Designing a minibinder against a Pleosporales Tat pathway signal sequence protein

A tryptophan on a loop near the C-terminus is the most distinctive residue of this site, which also takes in several helices. The target is a Pleosporales protein annotated as a Tat pathway signal sequence, possibly shown here as a single domain, and the binder is a helical miniprotein of 67 residues. All structures and binding effects described here are predicted rather than measured.

Target sequence: MFFLAGRSSPKRCPETWFPSIGEHAPIDAVRFHGNLEYASPFKGPPSQEVDEAWDRIAPLGVISISEEAYGGLNASKHAVKVPPEAGTGYMAVFEGIHLVHCVRSLWETTYPTYYTAQHTMSIQNPAEWHAHLDHCADILRQKLMCDADAHLITYNWIKNHYAPKPNFNVQHQCRNYERLLDITAKQKIDGGKFENGWILRPLDRPVVEFDQPPFESDADG

Starting binder sequence: MSFEEKFAEYMRELKRLAKENGKNPREIERVMYDFAISGMYSAGNEEEAKRFLDRLFRMLLEYILEK

In silico complex, binder last:
Amino acid sequence: MFFLAGRSSPKRCPETWFPSIGEHAPIDAVRFHGNLEYASPFKGPPSQEVDEAWDRIAPLGVISISEEAYGGLNASKHAVKVPPEAGTGYMAVFEGIHLVHCVRSLWETTYPTYYTAQHTMSIQNPAEWHAHLDHCADILRQKLMCDADAHLITYNWIKNHYAPKPNFNVQHQCRNYERLLDITAKQKIDGGKFENGWILRPLDRPVVEFDQPPFESDADG
Amino acid sequence: MSFEEKFAEYMRELKRLAKENGKNPREIERVMYDFAISGMYSAGNEEEAKRFLDRLFRMLLEYILEK
């Protein structure tokens, strides 16, 4: 069962439960603005306006998900539950929002003269700094390989250029990312005890704990 | 004082001092969260987490007060 060996009828992987709001919505055709000179609100040089643009699309968005949603994830046993005073359900983040946060983190390292606090901390804590950025790059690598995007970049002849120039203005079929932001804002954990919905270890009850986040969904701790 | 209360107090003070000293309080806030999360992940109990906050506060304070 670990390995799909059938050549005539490959086994389909179970779909991850996605909050019903997003998984069945129409996918829209979106053409990327891929020209190198395109003035994106997310490109440098950095500024307060660029920072605000990134803040909007990469919130620290810890949410509560229902027991039913959790049961559909094939997630590890004993996931962290929202404490009773903050509500019900399980602590979660949307992976897509976390991936955008990772892109932002990596991009900011290319502007150390603007992000001077981050640069200073990288010098004072280089191992922790690189461990976080290595994680960001590696999780993005895994997601990109998993998606295995087969869209094609074609080329154009451009005035005064001897070689073909790639056309990155590729059309995609995109889910609505703003929907994830809306859900995050509505389902944000409001415990009142720590900003952005973070949950801390309870002092008044035992928890089931692991040495590391378990790789196997049936691990018992 | 709880970890949460100490974090909030340090965050307010660092953002105020950043603004007064020409540093970007938005960047300070992000660094504070990133490193505090890392410290909470590494700490085995509340007292260790609080000591990490104290160290983080001093590091960011030194950054803010230098040109």

Each round applies substitutions to the working design, the best binder so far, and compares the two. The starting binder has no reliably modelled position on the target.

Round 1. Following E4N and E27D, the binder is predicted to bind more strongly, and both substitutions are kept. It now adopts a defined pose. Asn4, in its first helix, lies against target Gly197 and Trp198 and hydrogen-bonds to the Trp198 backbone. Asp27, in its second helix, rests on target Tyr115 and Ala117 and hydrogen-bonds to the backbone of Thr116, Ala117 and Gln118, as well as the Gln118 side chain. This stretch begins a target helix, where free backbone NH groups typically welcome a carboxylate. The contributions of the two substitutions cannot be separated.

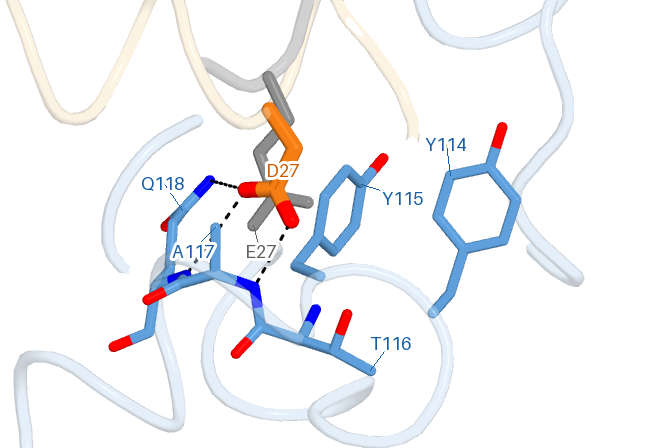
E27D beside target Tyr114 to Gln118, with the old side chain in gray, the new one in orange and target residues in blue. Here and below, any dashes link polar atoms that lie close in one sampled model; the text counts only contacts that most of the models share.

Round 2. As for R26E, V31W and D34Y, the binder ends up with far weaker predicted binding, and they are discarded. The variant has no dependable pose. In the working design, Arg26 forms salt bridges with target Glu52 and Asp55, Val31 sits against Ala117, Gln118 and Met121, and Asp34 grazes His101 and His132. Charge reversal probably brings repulsion at position 26, while the new aromatic rings may crowd the interface.

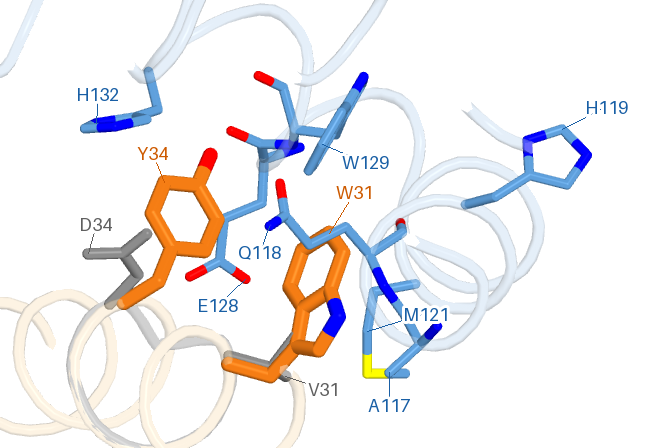
V31W and D34Y, laid onto the earlier design's pose, near target Ala117, Gln118, Met121 and His132.

Round 3. The predicted change in binding for N4V, L60V and Y63M is a large decrease, so the working design stands. No reliable pose remains. Valine lacks the polar amide that binder Asn4 presents to the Trp198 loop. Methionine lacks the ring and hydroxyl of Tyr63, a third-helix residue that covers target Thr116, Ala117 and Thr120 and hydrogen-bonds to Thr116 and the Ala117 backbone. Binder Leu60 only brushes target Met121, making it a less obvious cause.

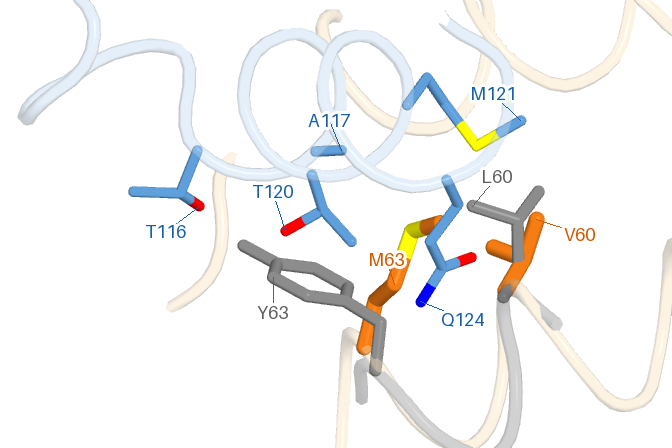
Y63M and L60V near target Thr116, Ala117, Thr120 and Met121.

Round 4. Following R26M and E29D, the binder is expected to bind more weakly, and neither is retained. Its placement again becomes uncertain. Binder Glu29 has no persistent target contact, whereas neutral methionine cannot replace the salt bridges from Arg26 to target Glu52 and Asp55. Together with round 2, this suggests that the acidic patch favors a positive partner.

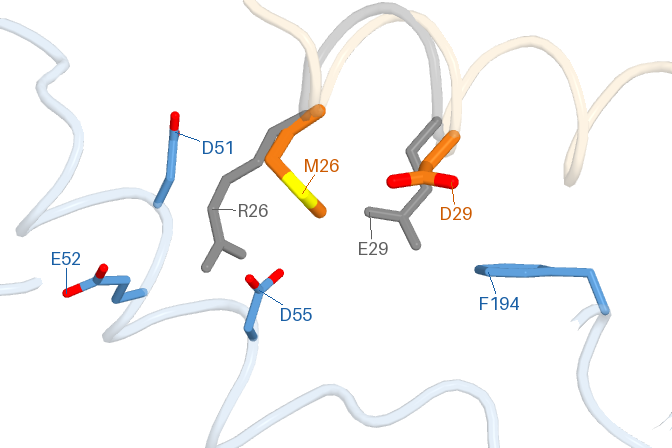
R26M and E29D, laid onto the earlier design's pose, with target Asp51, Glu52, Asp55 and Phe194.

Round 5. As for I37G and M40L, the binder ends up binding better in the model, and both enter the working design. Both positions lie in the second helix and originally contact target Trp198. Gly37 gives up most of that contact, while Leu40 keeps it and also reaches Leu200. Removing the branched isoleucine may let the tryptophan settle against leucine, although the pair is only assessed together.

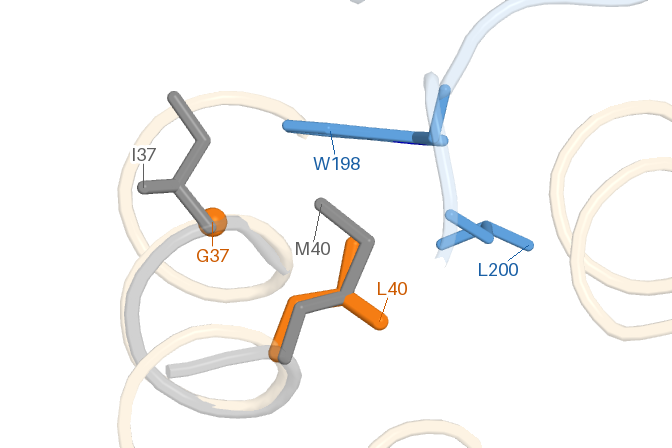
M40L and I37G beside target Trp198 and Leu200.

Round 6. For V31L, L40I and Y63L, the computed change in binding is a steep decrease, and the set is dropped. The variant cannot be placed with confidence. Leu31 adds bulk where valine meets target Ala117, Gln118 and Met121. Ile40 shifts the branch point of the side chain facing Trp198 and Leu200, and Leu63 lacks the tyrosine hydroxyl near Thr116. Hydrophobic character alone appears insufficient for at least one of these positions.

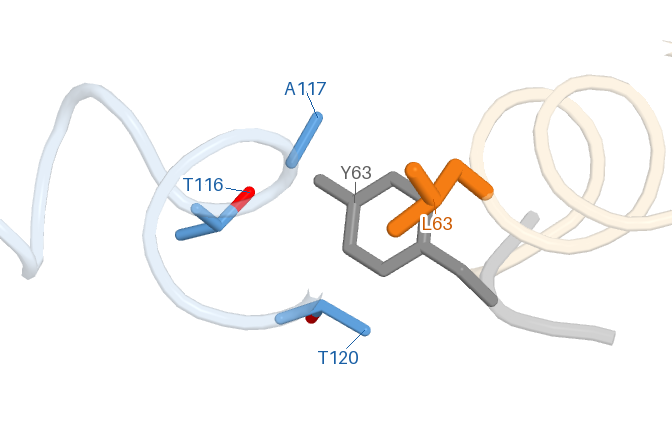
Y63L near target Thr116, Ala117 and Thr120.

Round 7. Following D27E, D34K and L40M, the binder is predicted to bind about as strongly as before, and the working design is unchanged. Glu27 preserves the backbone hydrogen bonds at target Thr116 and Ala117 and bonds to the backbone of Gln118 instead of its side chain. Lys34 trades a faint contact with His101 for a hydrogen bond to Gln118. Met40 holds Leu200 but releases Trp198, and binder Leu60 replaces Val31 against target Met121. These gains and losses may cancel, and either acid seems acceptable at position 27.

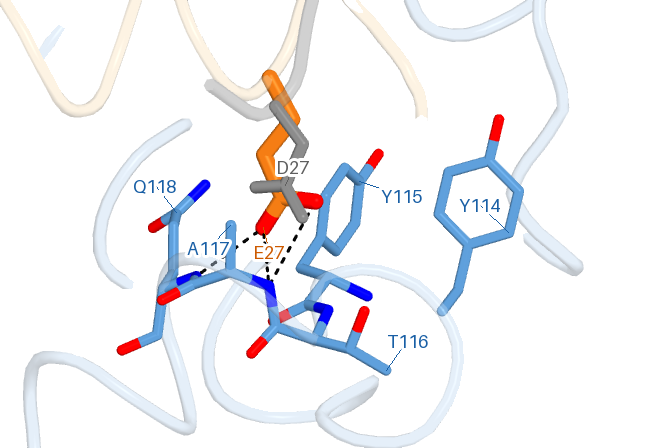
D27E beside target Tyr115, Thr116, Ala117 and Gln118.

Round 8. As for N4Q, Y33E and M59F, the binder ends up binding far worse by prediction, and they are set aside. The model yields no trustworthy pose. Beforehand, binder Asn4 hydrogen-bonds to the backbone of target Asn196 and Trp198, a geometry the longer glutamine may miss. Tyr33 contacts target Leu60 and Trp198 and bonds to the Phe194 backbone, while Met59 lies on Met121 and Gln124, where a rigid ring may fit poorly. No single cause can be assigned.

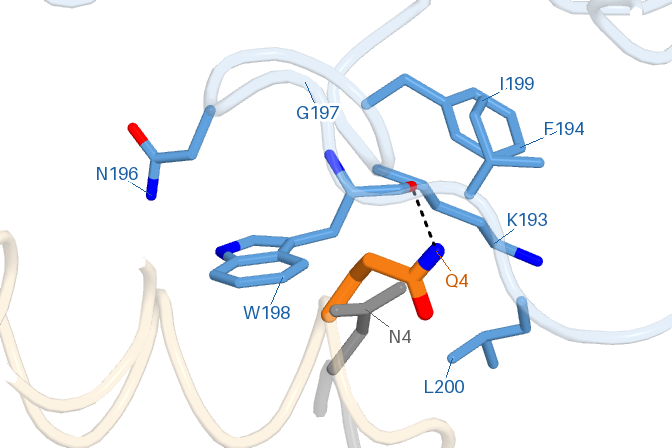
N4Q beside the target segment from Lys193 to Leu200.

Round 9. The predicted change in binding for I28V, A36G and S38M is an increase, and all are carried forward. Positions 28 and 36 remain in marginal contact with target Ala117 and Trp198, respectively. Met38 keeps the serine's contact with Glu128 and extends to His132. Binder Asp34 and Phe35 also close against His132, although Phe35 leaves Asn125. Fuller coverage of this histidine is a plausible source of the gain.

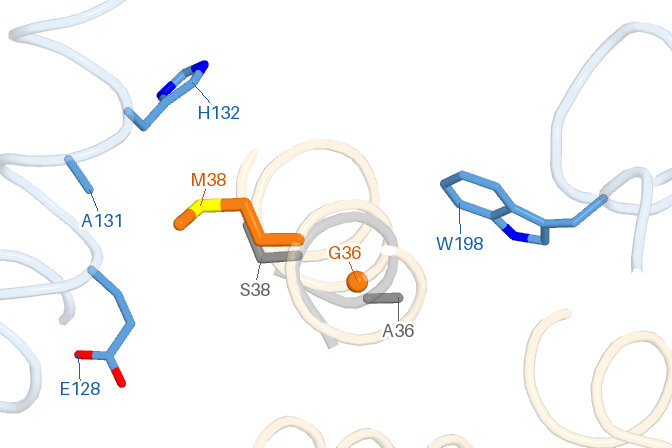
S38M and A36G with target Glu128, His132 and Trp198.

Round 10. Following N24S and Y33W, the binder is modelled as binding more weakly, so neither is adopted. In a binder loop, Ser24 loses the asparagine's light contact with target Asp51 and Tyr114. Trp33 still meets target Leu60 and Trp198, but loses the tyrosine's packing and backbone hydrogen bond at Phe194. The larger ring may be awkward here, though its effect is not isolated.

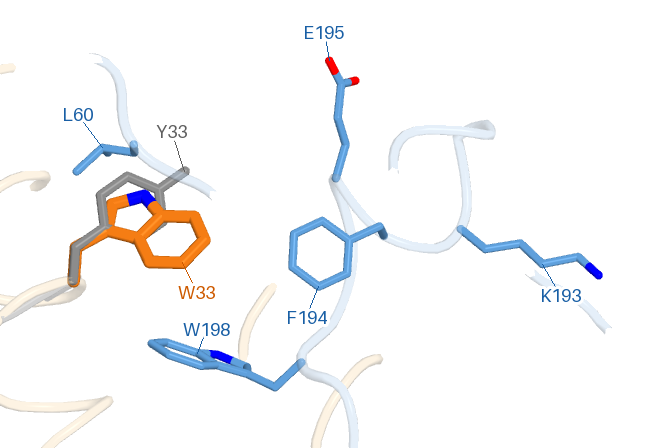
Y33W near target Leu60, Phe194 and Trp198.

Round 11. As for M11L, Y33E and A43S, the binder ends up with better predicted binding, and they join the working design. Leu11, in the first helix, reaches target Phe194, where methionine has no steady contact. Glu33 touches target Leu60 and Phe194 but gives up Trp198 and the backbone hydrogen bond, so that bond seems dispensable. Binder Asp34 gains hydrogen bonds to His101 and His132, which may offset Phe3 leaving Leu200 and Arg26 nearing the like-charged target Arg104. Position 43 stays off the interface. Since Y33E is tolerated here, the loss in round 8 more likely involves N4Q or M59F.

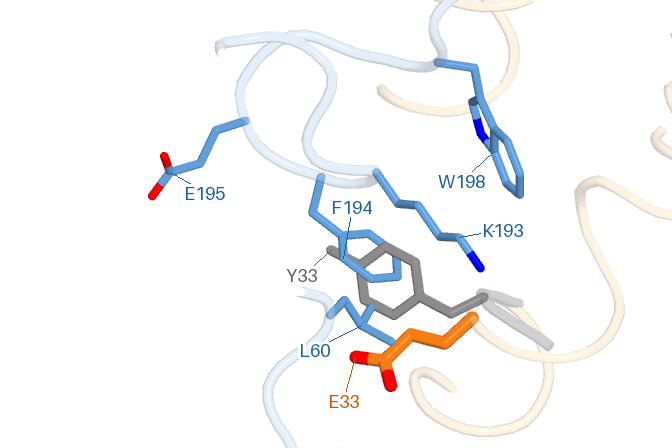
Y33E near target Leu60, Phe194 and Trp198.

Round 12. For N4E, G37I and L65K, the expected change in binding is a large decrease, and they are rejected. Binder Glu4 lies against target Lys193 and Leu200 and loses the asparagine's hydrogen bond to the Trp198 backbone. Ile37 regains contact with Trp198, but Leu40 loses Leu200, consistent with crowding. Position 65 has no lasting target contact in either form.

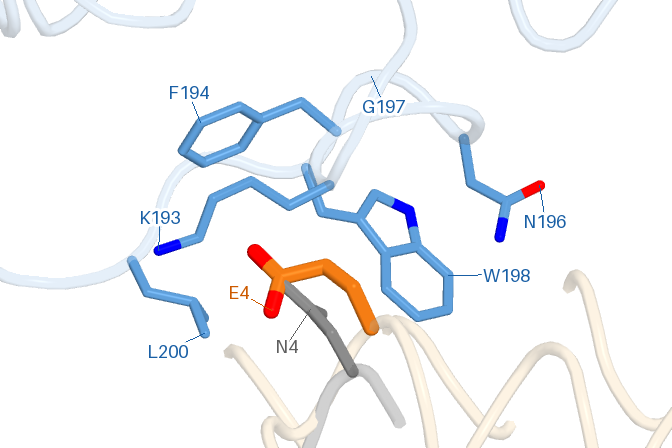
N4E near target Lys193, Gly197, Trp198 and Leu200.

Round 13. Following G44E and E62D, the binder is predicted to bind more weakly, and the working design stays. Neither position steadily touches the target. Elsewhere, binder Asp27 loses its bond to the Gln118 backbone, Asp34 its bond to His101, and Leu56 its contact with Met121. Replacing a flexible loop glycine, or placing aspartate in a helix, may shift the binder's fold.

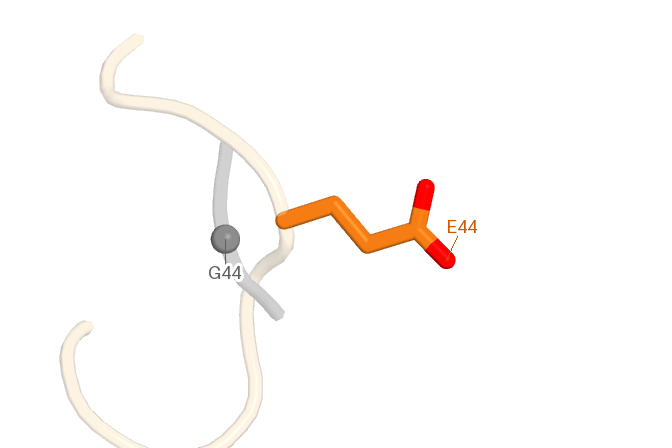
G44E, with no target residue close enough to be drawn.

Round 14. As for P25A and R51E, the binder ends up binding better in the prediction, and both are kept. These positions, in the second and third helices, have no steady target contact before or after. The contacts do not explain the gain.

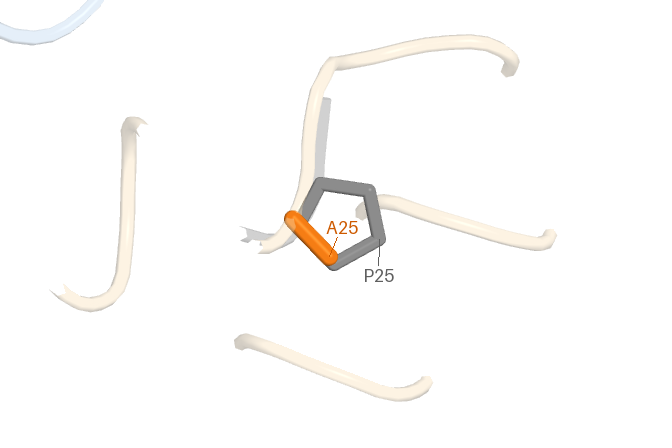
P25A, with no target residue close enough to be drawn.

Round 15. The predicted change in binding for V31F, E33D and M38T is a sharp decrease, and they are not kept. The pose is no longer well defined. Phe31 may overfill the space against target Ala117, Gln118 and Met121, as tryptophan and leucine may in earlier rounds. The shorter Asp33 and Thr38 may also fall short of target Leu60 and Glu128, respectively.

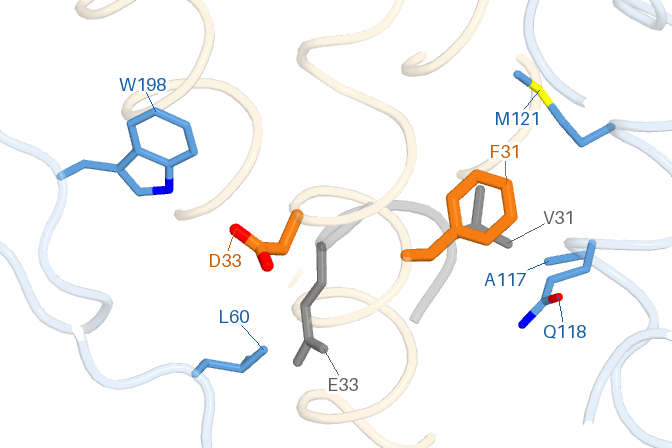
V31F and E33D with target Leu60, Ala117, Gln118, Met121 and Trp198.

The best design overall is that of round 14, which combines the substitutions from rounds 1, 5, 9, 11 and 14. Its interface is modelled with confidence, and its predicted binding is far better than that of the starting binder.

Final binder sequence: MSFNEKFAEYLRELKRLAKENGKNARDVERVMEDFGGMGLYSSGNEEEAKEFLDRLFRMLLEYILEK

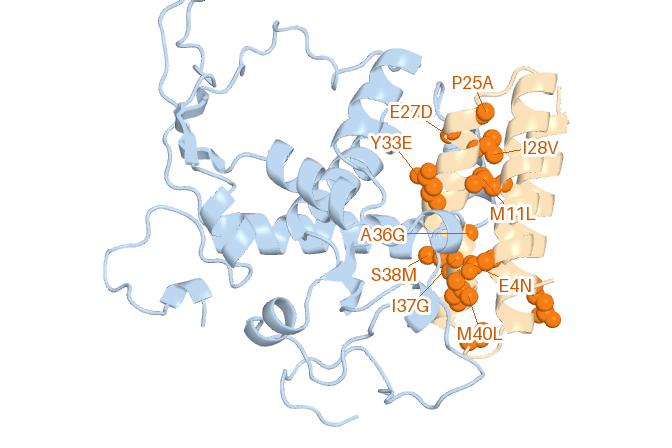
The final complex, with the target in pale blue, the binder in pale orange and side chains that differ from the start as orange spheres.

The predictions favor a binder that surrounds target Trp198 with Phe3, Phe7, Leu40 and Tyr41, places Asn4 against its backbone and leaves room with Gly37. At the target helix beginning at Thr116, they favor an acid at position 27, a compact valine at 31 and a hydrogen-bonding tyrosine at 63, with Leu56 and Met59 against Met121. Binder Asp34 bonds to target His101 and His132, while Phe35 and Met38 cover the surface around Glu128. Binder Arg26 and Arg30 pair with target Asp55 and Glu108, respectively, despite the nearby Arg104.

The predictions disfavor sets of substitutions that replace Asn4 or Tyr63, enlarge Val31, remove the positive charge at 26 or restore bulk at 37. Because every substitution is made alongside others, these preferences remain inferences.